Researcher: An isoleucine on one of the target's strands lies under both helices that form the binder's contact face. The target is a Halobacterial output domain-containing protein from Methylobacterium, and the design is a 70-residue minibinder.

Target sequence: MSYTVEITIAEPASTDEEVETRMYQLPDPYETVASASEAAAVHIASLNLKPAAVIYSVFDREGFTVASSVEELAEAG

Starting binder: SPREQAAAFKRLLNIVKGLYEKLKGKSEEIAALADLIREFERVAEEENPREIEAADVVLSRVFAFLLENA

The two are predicted to dock like this:
């Protein structure tokens, strides 16, 4: 029904020995898991980050994770 | 806020646990994170703001490490 996308990024801090994590949600809800996942992929591509610096998660209205790029990594492996 | 900080920590920990489970069979270095992940779980459960702040630094490094090895 209504799905949200959360983006999680590993960013280097002011030194190489520190990493900061940035989490934020995309502003729009999505009607399907597939459309949420596609929107996440398009958004991540626009960030021009290293491929392995970012994860997306898709949540349903109750806050449960229903999709994640973590699961895509497992399938590729 | 402390409650938002704890919620964010728990969401990152869930992501890290997922990466760990997918990758632990591929590397002894990754498999060795099991005890540290259990410590993160305790910290998340107890929700002490100062422990979360400190653990968040380490959790972020583990997240980046796992991503680089994915």
């Amino acid at each position: 029904m209504s799905y949200t996308v959360e983006i999680t990024i590993a960013e280097p801090a002011s030194t190489d020995e520190e990493v900061e994590t940035r989490m934020y949600q995309l502003p729009d809800p999505y009607e399907t898991v597939a459309s949420a996942s596609e929107a996440a992929a398009v958004h991540i591509a626009s960030l021009n980050l290293k491929p392995a610096a970012v994860i997306y998660s898709v949540f349903d209205r109750e806050g449960f994770t229903v999709a994640s790029s973590v699961e895509e990594l497992a399938e590729a492996g | 806020s402390p409650r938002e900080q704890a919620a964010a920590f728990k969401r990152l920990l869930n992501i890290v646990k997922g990466l760990y489970e997918k990758l632990k069979g591929k590397s002894e270095e990754i498999a060795a994170l099991a005890d540290l992940i259990r410590e993160f779980e305790r910290v998340a459960e107890e929700e002490n703001p100062r422990e979360i702040e400190a653990a968040d630094v380490v959790l972020s490094r583990v997240f980046a490490f796992l991503l680089e090895n994915a």

How do they meet?

Modeller: All the structures and binding changes here come from computation, not measurement. That isoleucine is the target's Ile55. Binder helix 1 runs from the target's Glu6 and Met23, across Ile55, to Val70 and Glu71. Helix 3 covers the target's strands around Thr8 and Thr21 and reaches Ala52 and Ala53. Each variant is compared with its parent, the best design so far.

Researcher: Is the R11K and L67P variant predicted to strengthen or weaken binding?

Modeller: Predicted to weaken it greatly. In the parent, Arg11 on helix 1 forms a salt bridge with target Glu6, and Leu67 on helix 3 rests against target Ala52, Ala53 and Ile55. The variant cannot be placed reliably. Proline probably disrupts the helix, but the shorter lysine may contribute too.

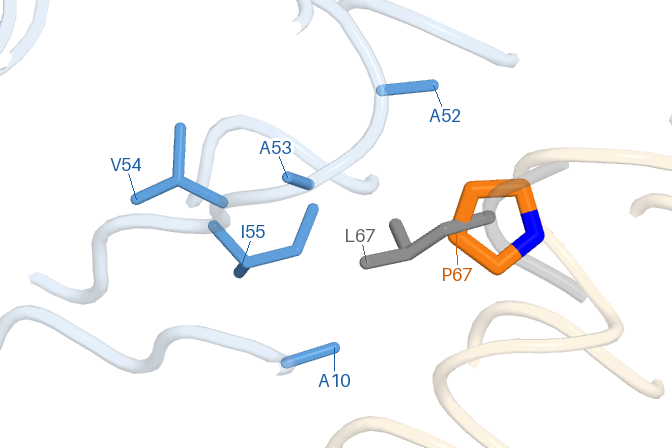
L67P is laid onto the parent's pose near target Ala52, Ala53 and Ile55, with the old side chain gray, the new one orange and target residues blue. Throughout, dashed lines are the polar contacts of just the one model drawn; only those that persist from model to model count as bonds in the text.

Researcher: Is A70L expected to be affinity-enhancing or affinity-reducing?

Modeller: Expected to be reducing. The binder's terminal Ala70 touches target Leu73. Leucine reaches Ala74 as well, but binder Leu67 loses target Ile55, which suggests a poor trade of central packing for contact at the edge.

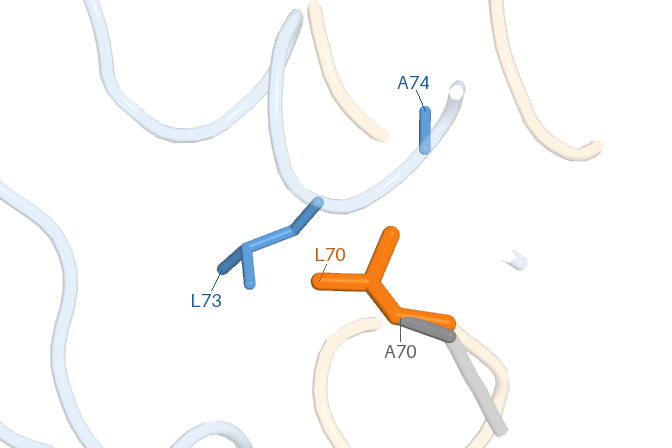
A70L is shown beside target Leu73 and Ala74.

Researcher: Does E68T improve complementarity at the interface?

Modeller: No, predicted binding worsens. Glu68 on helix 3 only grazes target Ala52, and threonine finds no lasting partner. Binder Arg11 also loses its packing against target Glu6, though the local contacts don't explain why.

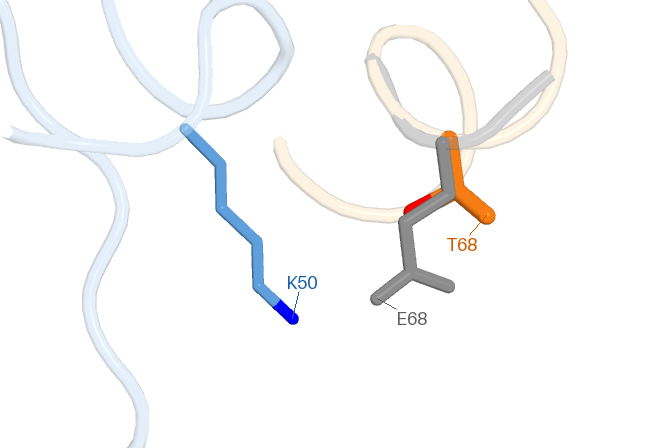
E68T is shown with target Lys50.

Researcher: Which direction does affinity move with G18Y and K22V?

Modeller: Downward, in the prediction. On helix 1, Gly18 hardly reaches target Val70, whereas tyrosine lies against Val70 and Glu71 and hydrogen-bonds to the latter. Valine keeps Lys22's contact with target Ala74 but loses its salt bridge to Glu71, and binder Arg11 again loses packing on target Glu6. The losses may outweigh the gains, but neither edit is isolated.

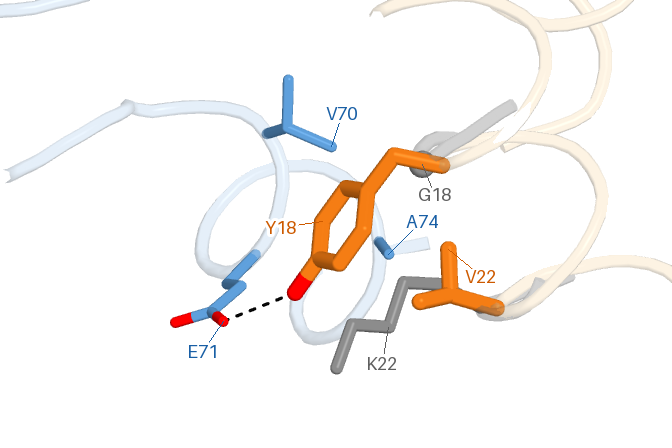
G18Y and K22V are shown with target Val70, Glu71 and Ala74.

Researcher: Is the L67W variant predicted to strengthen or weaken binding?

Modeller: Predicted to weaken it sharply. Leucine's fit against target Ala52, Ala53 and Ile55 gives way to an uncertain binding arrangement. Tryptophan is hydrophobic too, so its bulk is the likely problem.

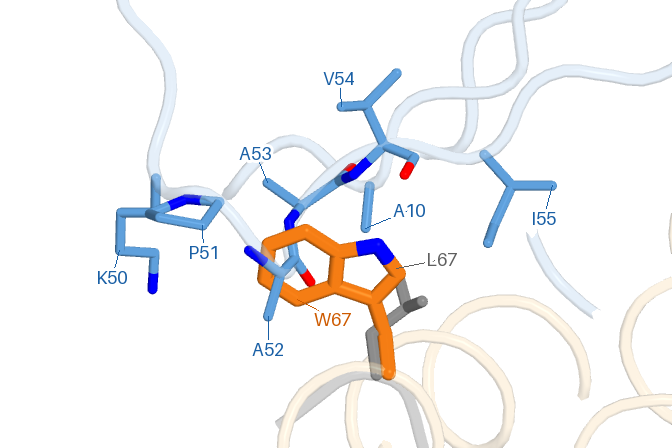
L67W is overlaid on the parent's pose near target Ala52, Ala53 and Ile55.

Researcher: Should K22Y with F63W enhance or reduce affinity?

Modeller: The pair is expected to reduce it greatly. Phe63 on helix 3 sits among target Thr8, Ala10, Thr21 and Ile55, and the variant has no dependable pose. A larger ring may crowd that patch, while tyrosine cannot replace Lys22's salt bridge. Either could be responsible.

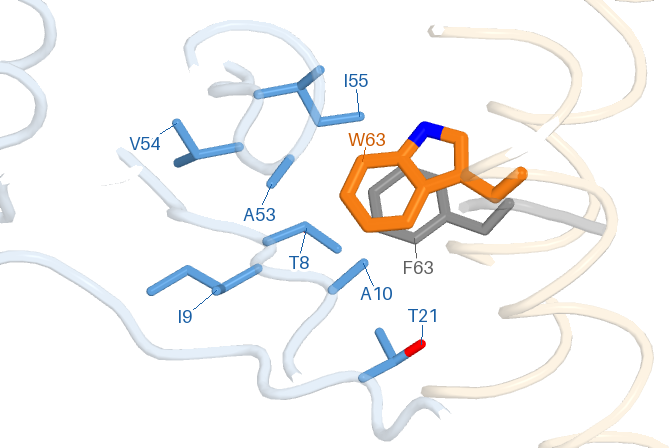
F63W is shown among target Thr8, Ala10, Thr21 and Ile55.

Researcher: Do L19Q and K22L improve the fit?

Modeller: No, computed binding is far worse. In the parent, these helix 1 residues offer a nonpolar contact to target Val70 and a positive charge to Glu71. The variant has no convincing placement, plausibly because it makes the first position polar and the second uncharged.

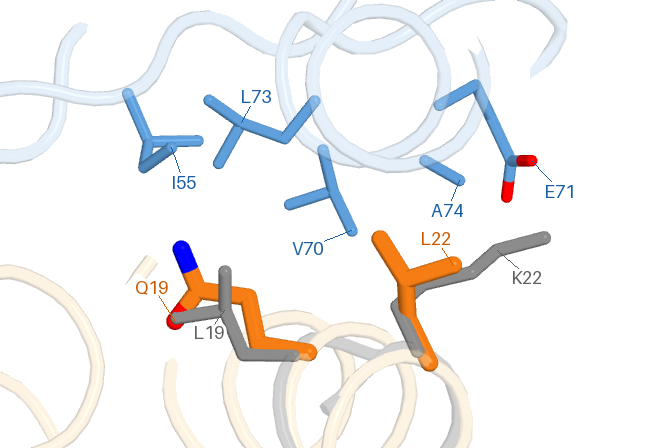
L19Q and K22L are laid onto the parent's pose near target Val70, Glu71 and Ala74.

Researcher: Which way does affinity go with K26H and F63L?

Modeller: Modelled affinity goes down. Position 26 on helix 1 has no stable target contact as lysine or histidine. Leu63 keeps target Ala10 but loses Thr8, Thr21 and Ile55. That points to the missing ring, although the paired edit prevents a firm assignment.

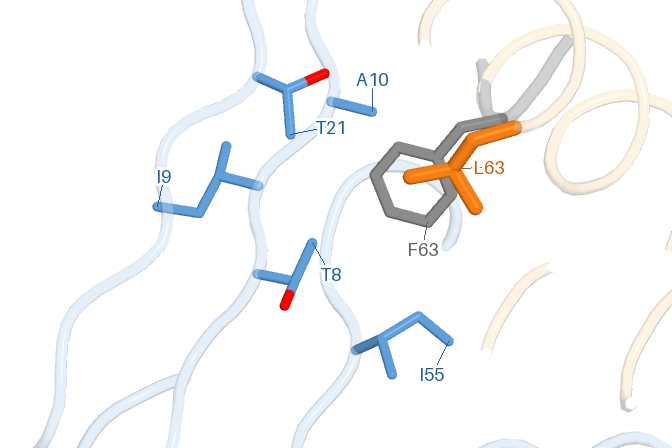
F63L is shown with target Thr8, Ala10, Thr21 and Ile55.

Researcher: Is the K26M variant predicted to strengthen or weaken binding?

Modeller: Neither; predicted binding stays about the same. Neither side chain engages the target consistently, so the charge seems to matter little here. The starting design remains the parent.

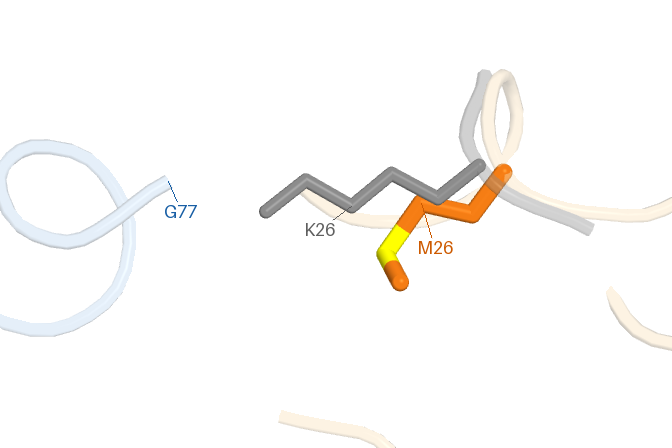
K26M is shown near target Gly77.

Researcher: Is A54E expected to be affinity-enhancing or affinity-reducing?

Modeller: Expected to be enhancing, and A54E is carried forward. This helix 3 position makes no sustained target contact before or after, so the contacts don't account for the gain.

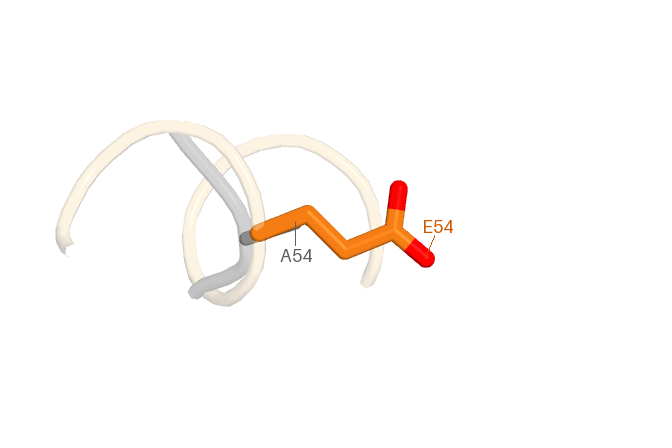
A54E is shown with no target residue close enough to draw.

Researcher: Does N48I improve complementarity?

Modeller: No, predicted binding worsens greatly. Asn48 lies in a binder loop without a regular target partner, yet the variant cannot be docked with confidence. Asparagine often supports turns that branched isoleucine fits poorly, so the binder's own shape may suffer.

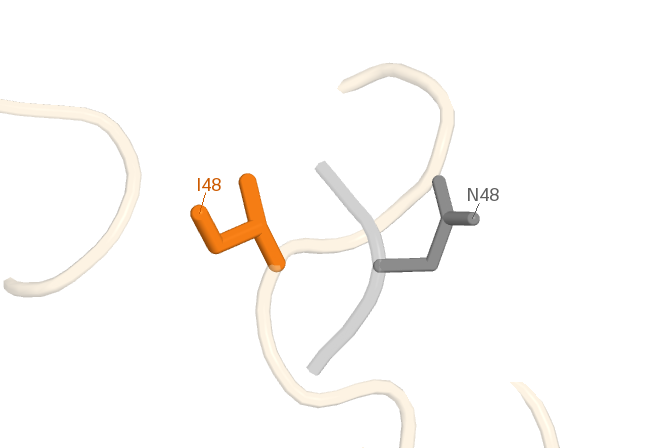
N48I is overlaid on the parent's pose, with no target residue near enough to draw.

Researcher: Which direction does affinity move with L19F?

Modeller: Steeply downward, as modelled. Binder Leu19 touches target Val70, and phenylalanine adds Ile55 and Leu73. Those extra contacts don't explain a loss, though the rigid ring might disturb how helix 1 settles. Touching more of the target need not mean fitting it better.

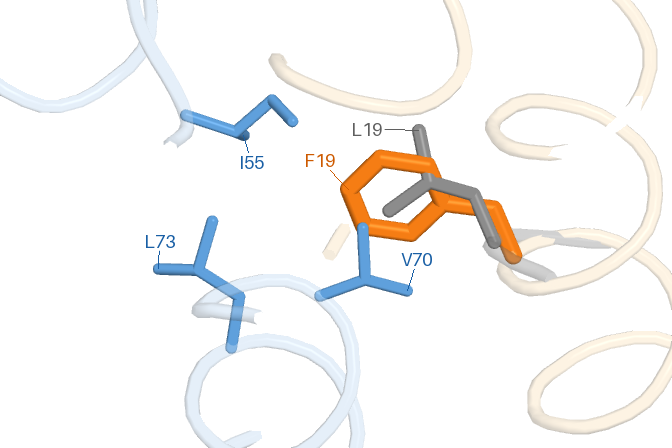
L19F is shown with target Ile55, Val70 and Leu73.

Researcher: Is the K26H and L67R variant predicted to bind more strongly or more weakly?

Modeller: Much more weakly, by prediction, and with no reliable pose. The parent's Lys26 has no steady partner, whereas arginine at 67 would bring a charge onto the target's nonpolar Ala52, Ala53 and Ile55. That seems the likelier cause, and agrees with the other replacements of Leu67.

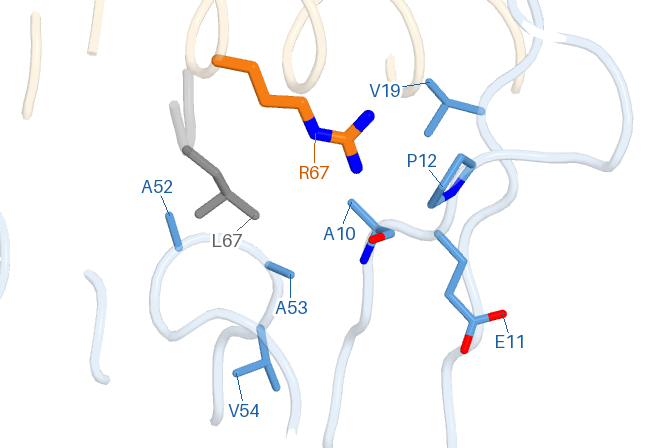
L67R is laid onto the parent's pose near target Ala10, Ala52 and Ala53.

Researcher: Are R11Y and L12Q expected to enhance or reduce affinity?

Modeller: Expected to reduce it greatly. On helix 1, Arg11 pairs with target Glu6 and leans on Met23, while Leu12 covers target Thr21 and Met23. The variant's placement is uncertain, perhaps because it gives up a charge pair and a nonpolar side chain together.

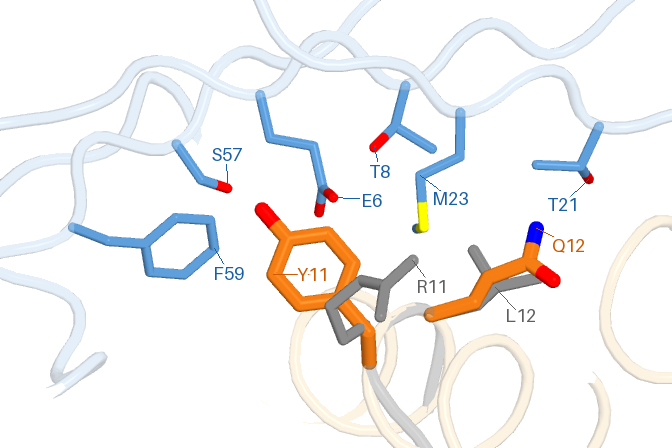
R11Y and L12Q are overlaid on the parent's pose near target Glu6, Thr21 and Met23.

Researcher: Does R11W alone improve the fit?

Modeller: No, computed binding is far worse, and no trustworthy pose emerges. Tryptophan offers packing surface but no salt bridge to target Glu6. This suggests that the position needs arginine's charge, its flexible reach or both.

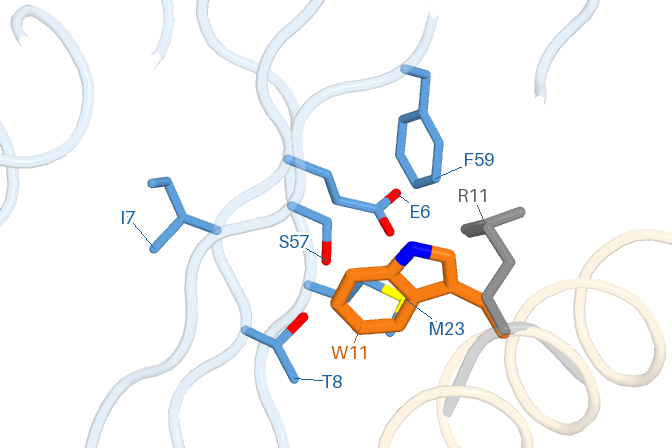
R11W is laid onto the parent's pose near target Glu6, Met23 and Phe59.

Researcher: Where does affinity move with D35E and L36E?

Modeller: Upward, in the prediction, and both join A54E in the parent. These helix 2 positions have no persistent target contact in either form. The contacts leave the gain unexplained, and neither edit can take the credit alone.

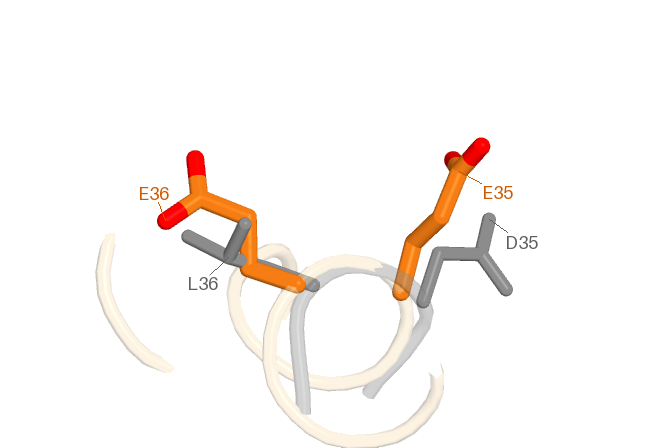
D35E and L36E are shown with no target residue within drawing range.

Researcher: Is the K26I and F63L variant predicted to strengthen or weaken binding?

Modeller: Predicted to weaken it greatly. In this parent Lys26 rests against target Ala76, a contact isoleucine loses. Leu63 again retains only target Ala10. Leucine seems unable to span the strands as phenylalanine does, though both edits may contribute.

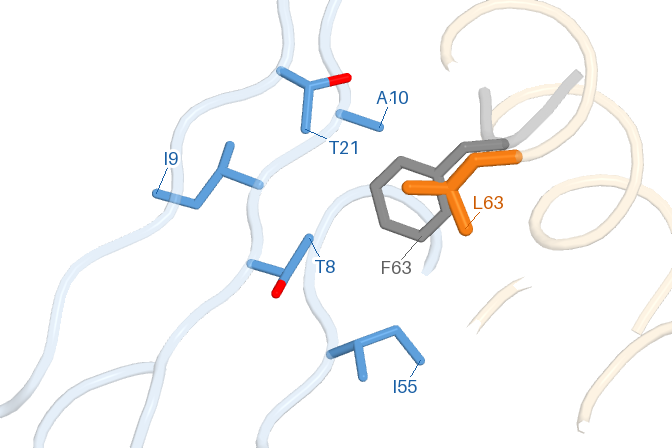
F63L is shown among target Thr8, Ala10, Thr21 and Ile55.

Researcher: Is A8R expected to be affinity-enhancing or affinity-reducing?

Modeller: Expected to be enhancing, and the edit is kept. Ala8 on helix 1 just brushes target Met23. Arginine lies against Met23 and hydrogen-bonds to the backbone of target Thr21. Its long chain and polar tip probably exploit a surface that alanine is too short to use.

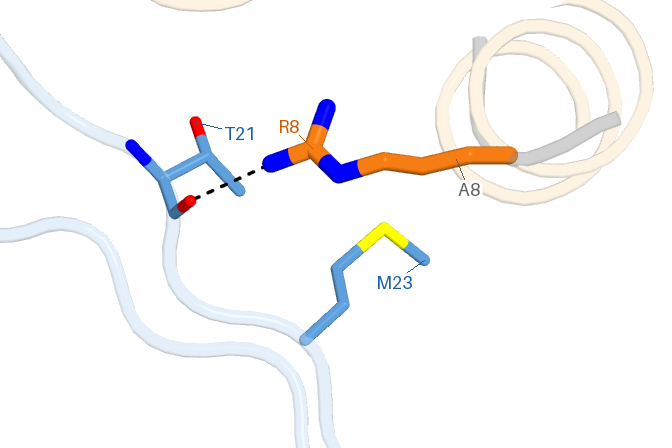
A8R is shown with target Thr21 and Met23.

Researcher: Which design comes out best overall?

Modeller: The one carrying A8R, D35E, L36E and A54E, whose predicted binding is far better than the starting design's.

Final binder: SPREQAARFKRLLNIVKGLYEKLKGKSEEIAALAEEIREFERVAEEENPREIEEADVVLSRVFAFLLENA

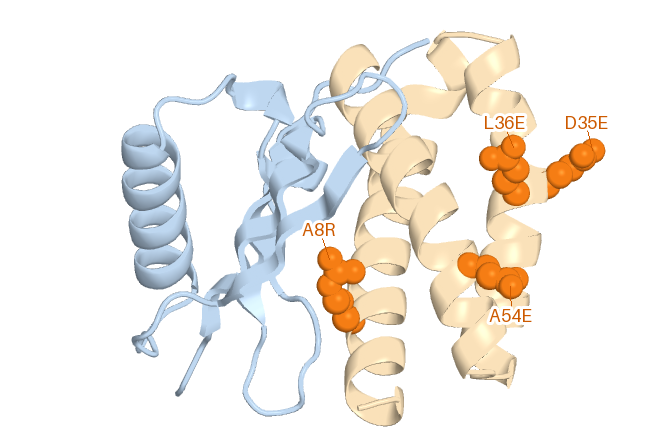
The final complex has the target in pale blue and the binder in pale orange, with the A8R, D35E, L36E and A54E side chains as orange spheres.

Researcher: What does this target want from a binder?

Modeller: The predictions favor a closely sized nonpolar center, with binder Ile15, Phe63 and Leu67 around target Ile55. Phenylalanine at 63 spans the strands, and leucine at 67 suits target Ala52 and Ala53. Alongside, binder Leu19 meets target Val70, and binder Leu12 covers target Thr21 and Met23.

Around that center, they favor long positive side chains: Arg11 for target Glu6, Lys22 for target Glu71, and Arg8 for the backbone of target Thr21. In the final model, binder Ser60 also hydrogen-bonds to that threonine, and target Ala76 has a backbone hydrogen bond with binder Lys22 and packing from Lys26. Glutamates at binder position 54, and at 35 and 36 together, are favored without direct contact.

The predictions argue against larger aromatics at binder positions 11, 19 and 67, and against isoleucine in the loop at 48. Paired edits also caution against resizing Phe63 or putting proline or a charge at 67. Added contact is favored at position 8, but not where it costs a salt bridge or central packing.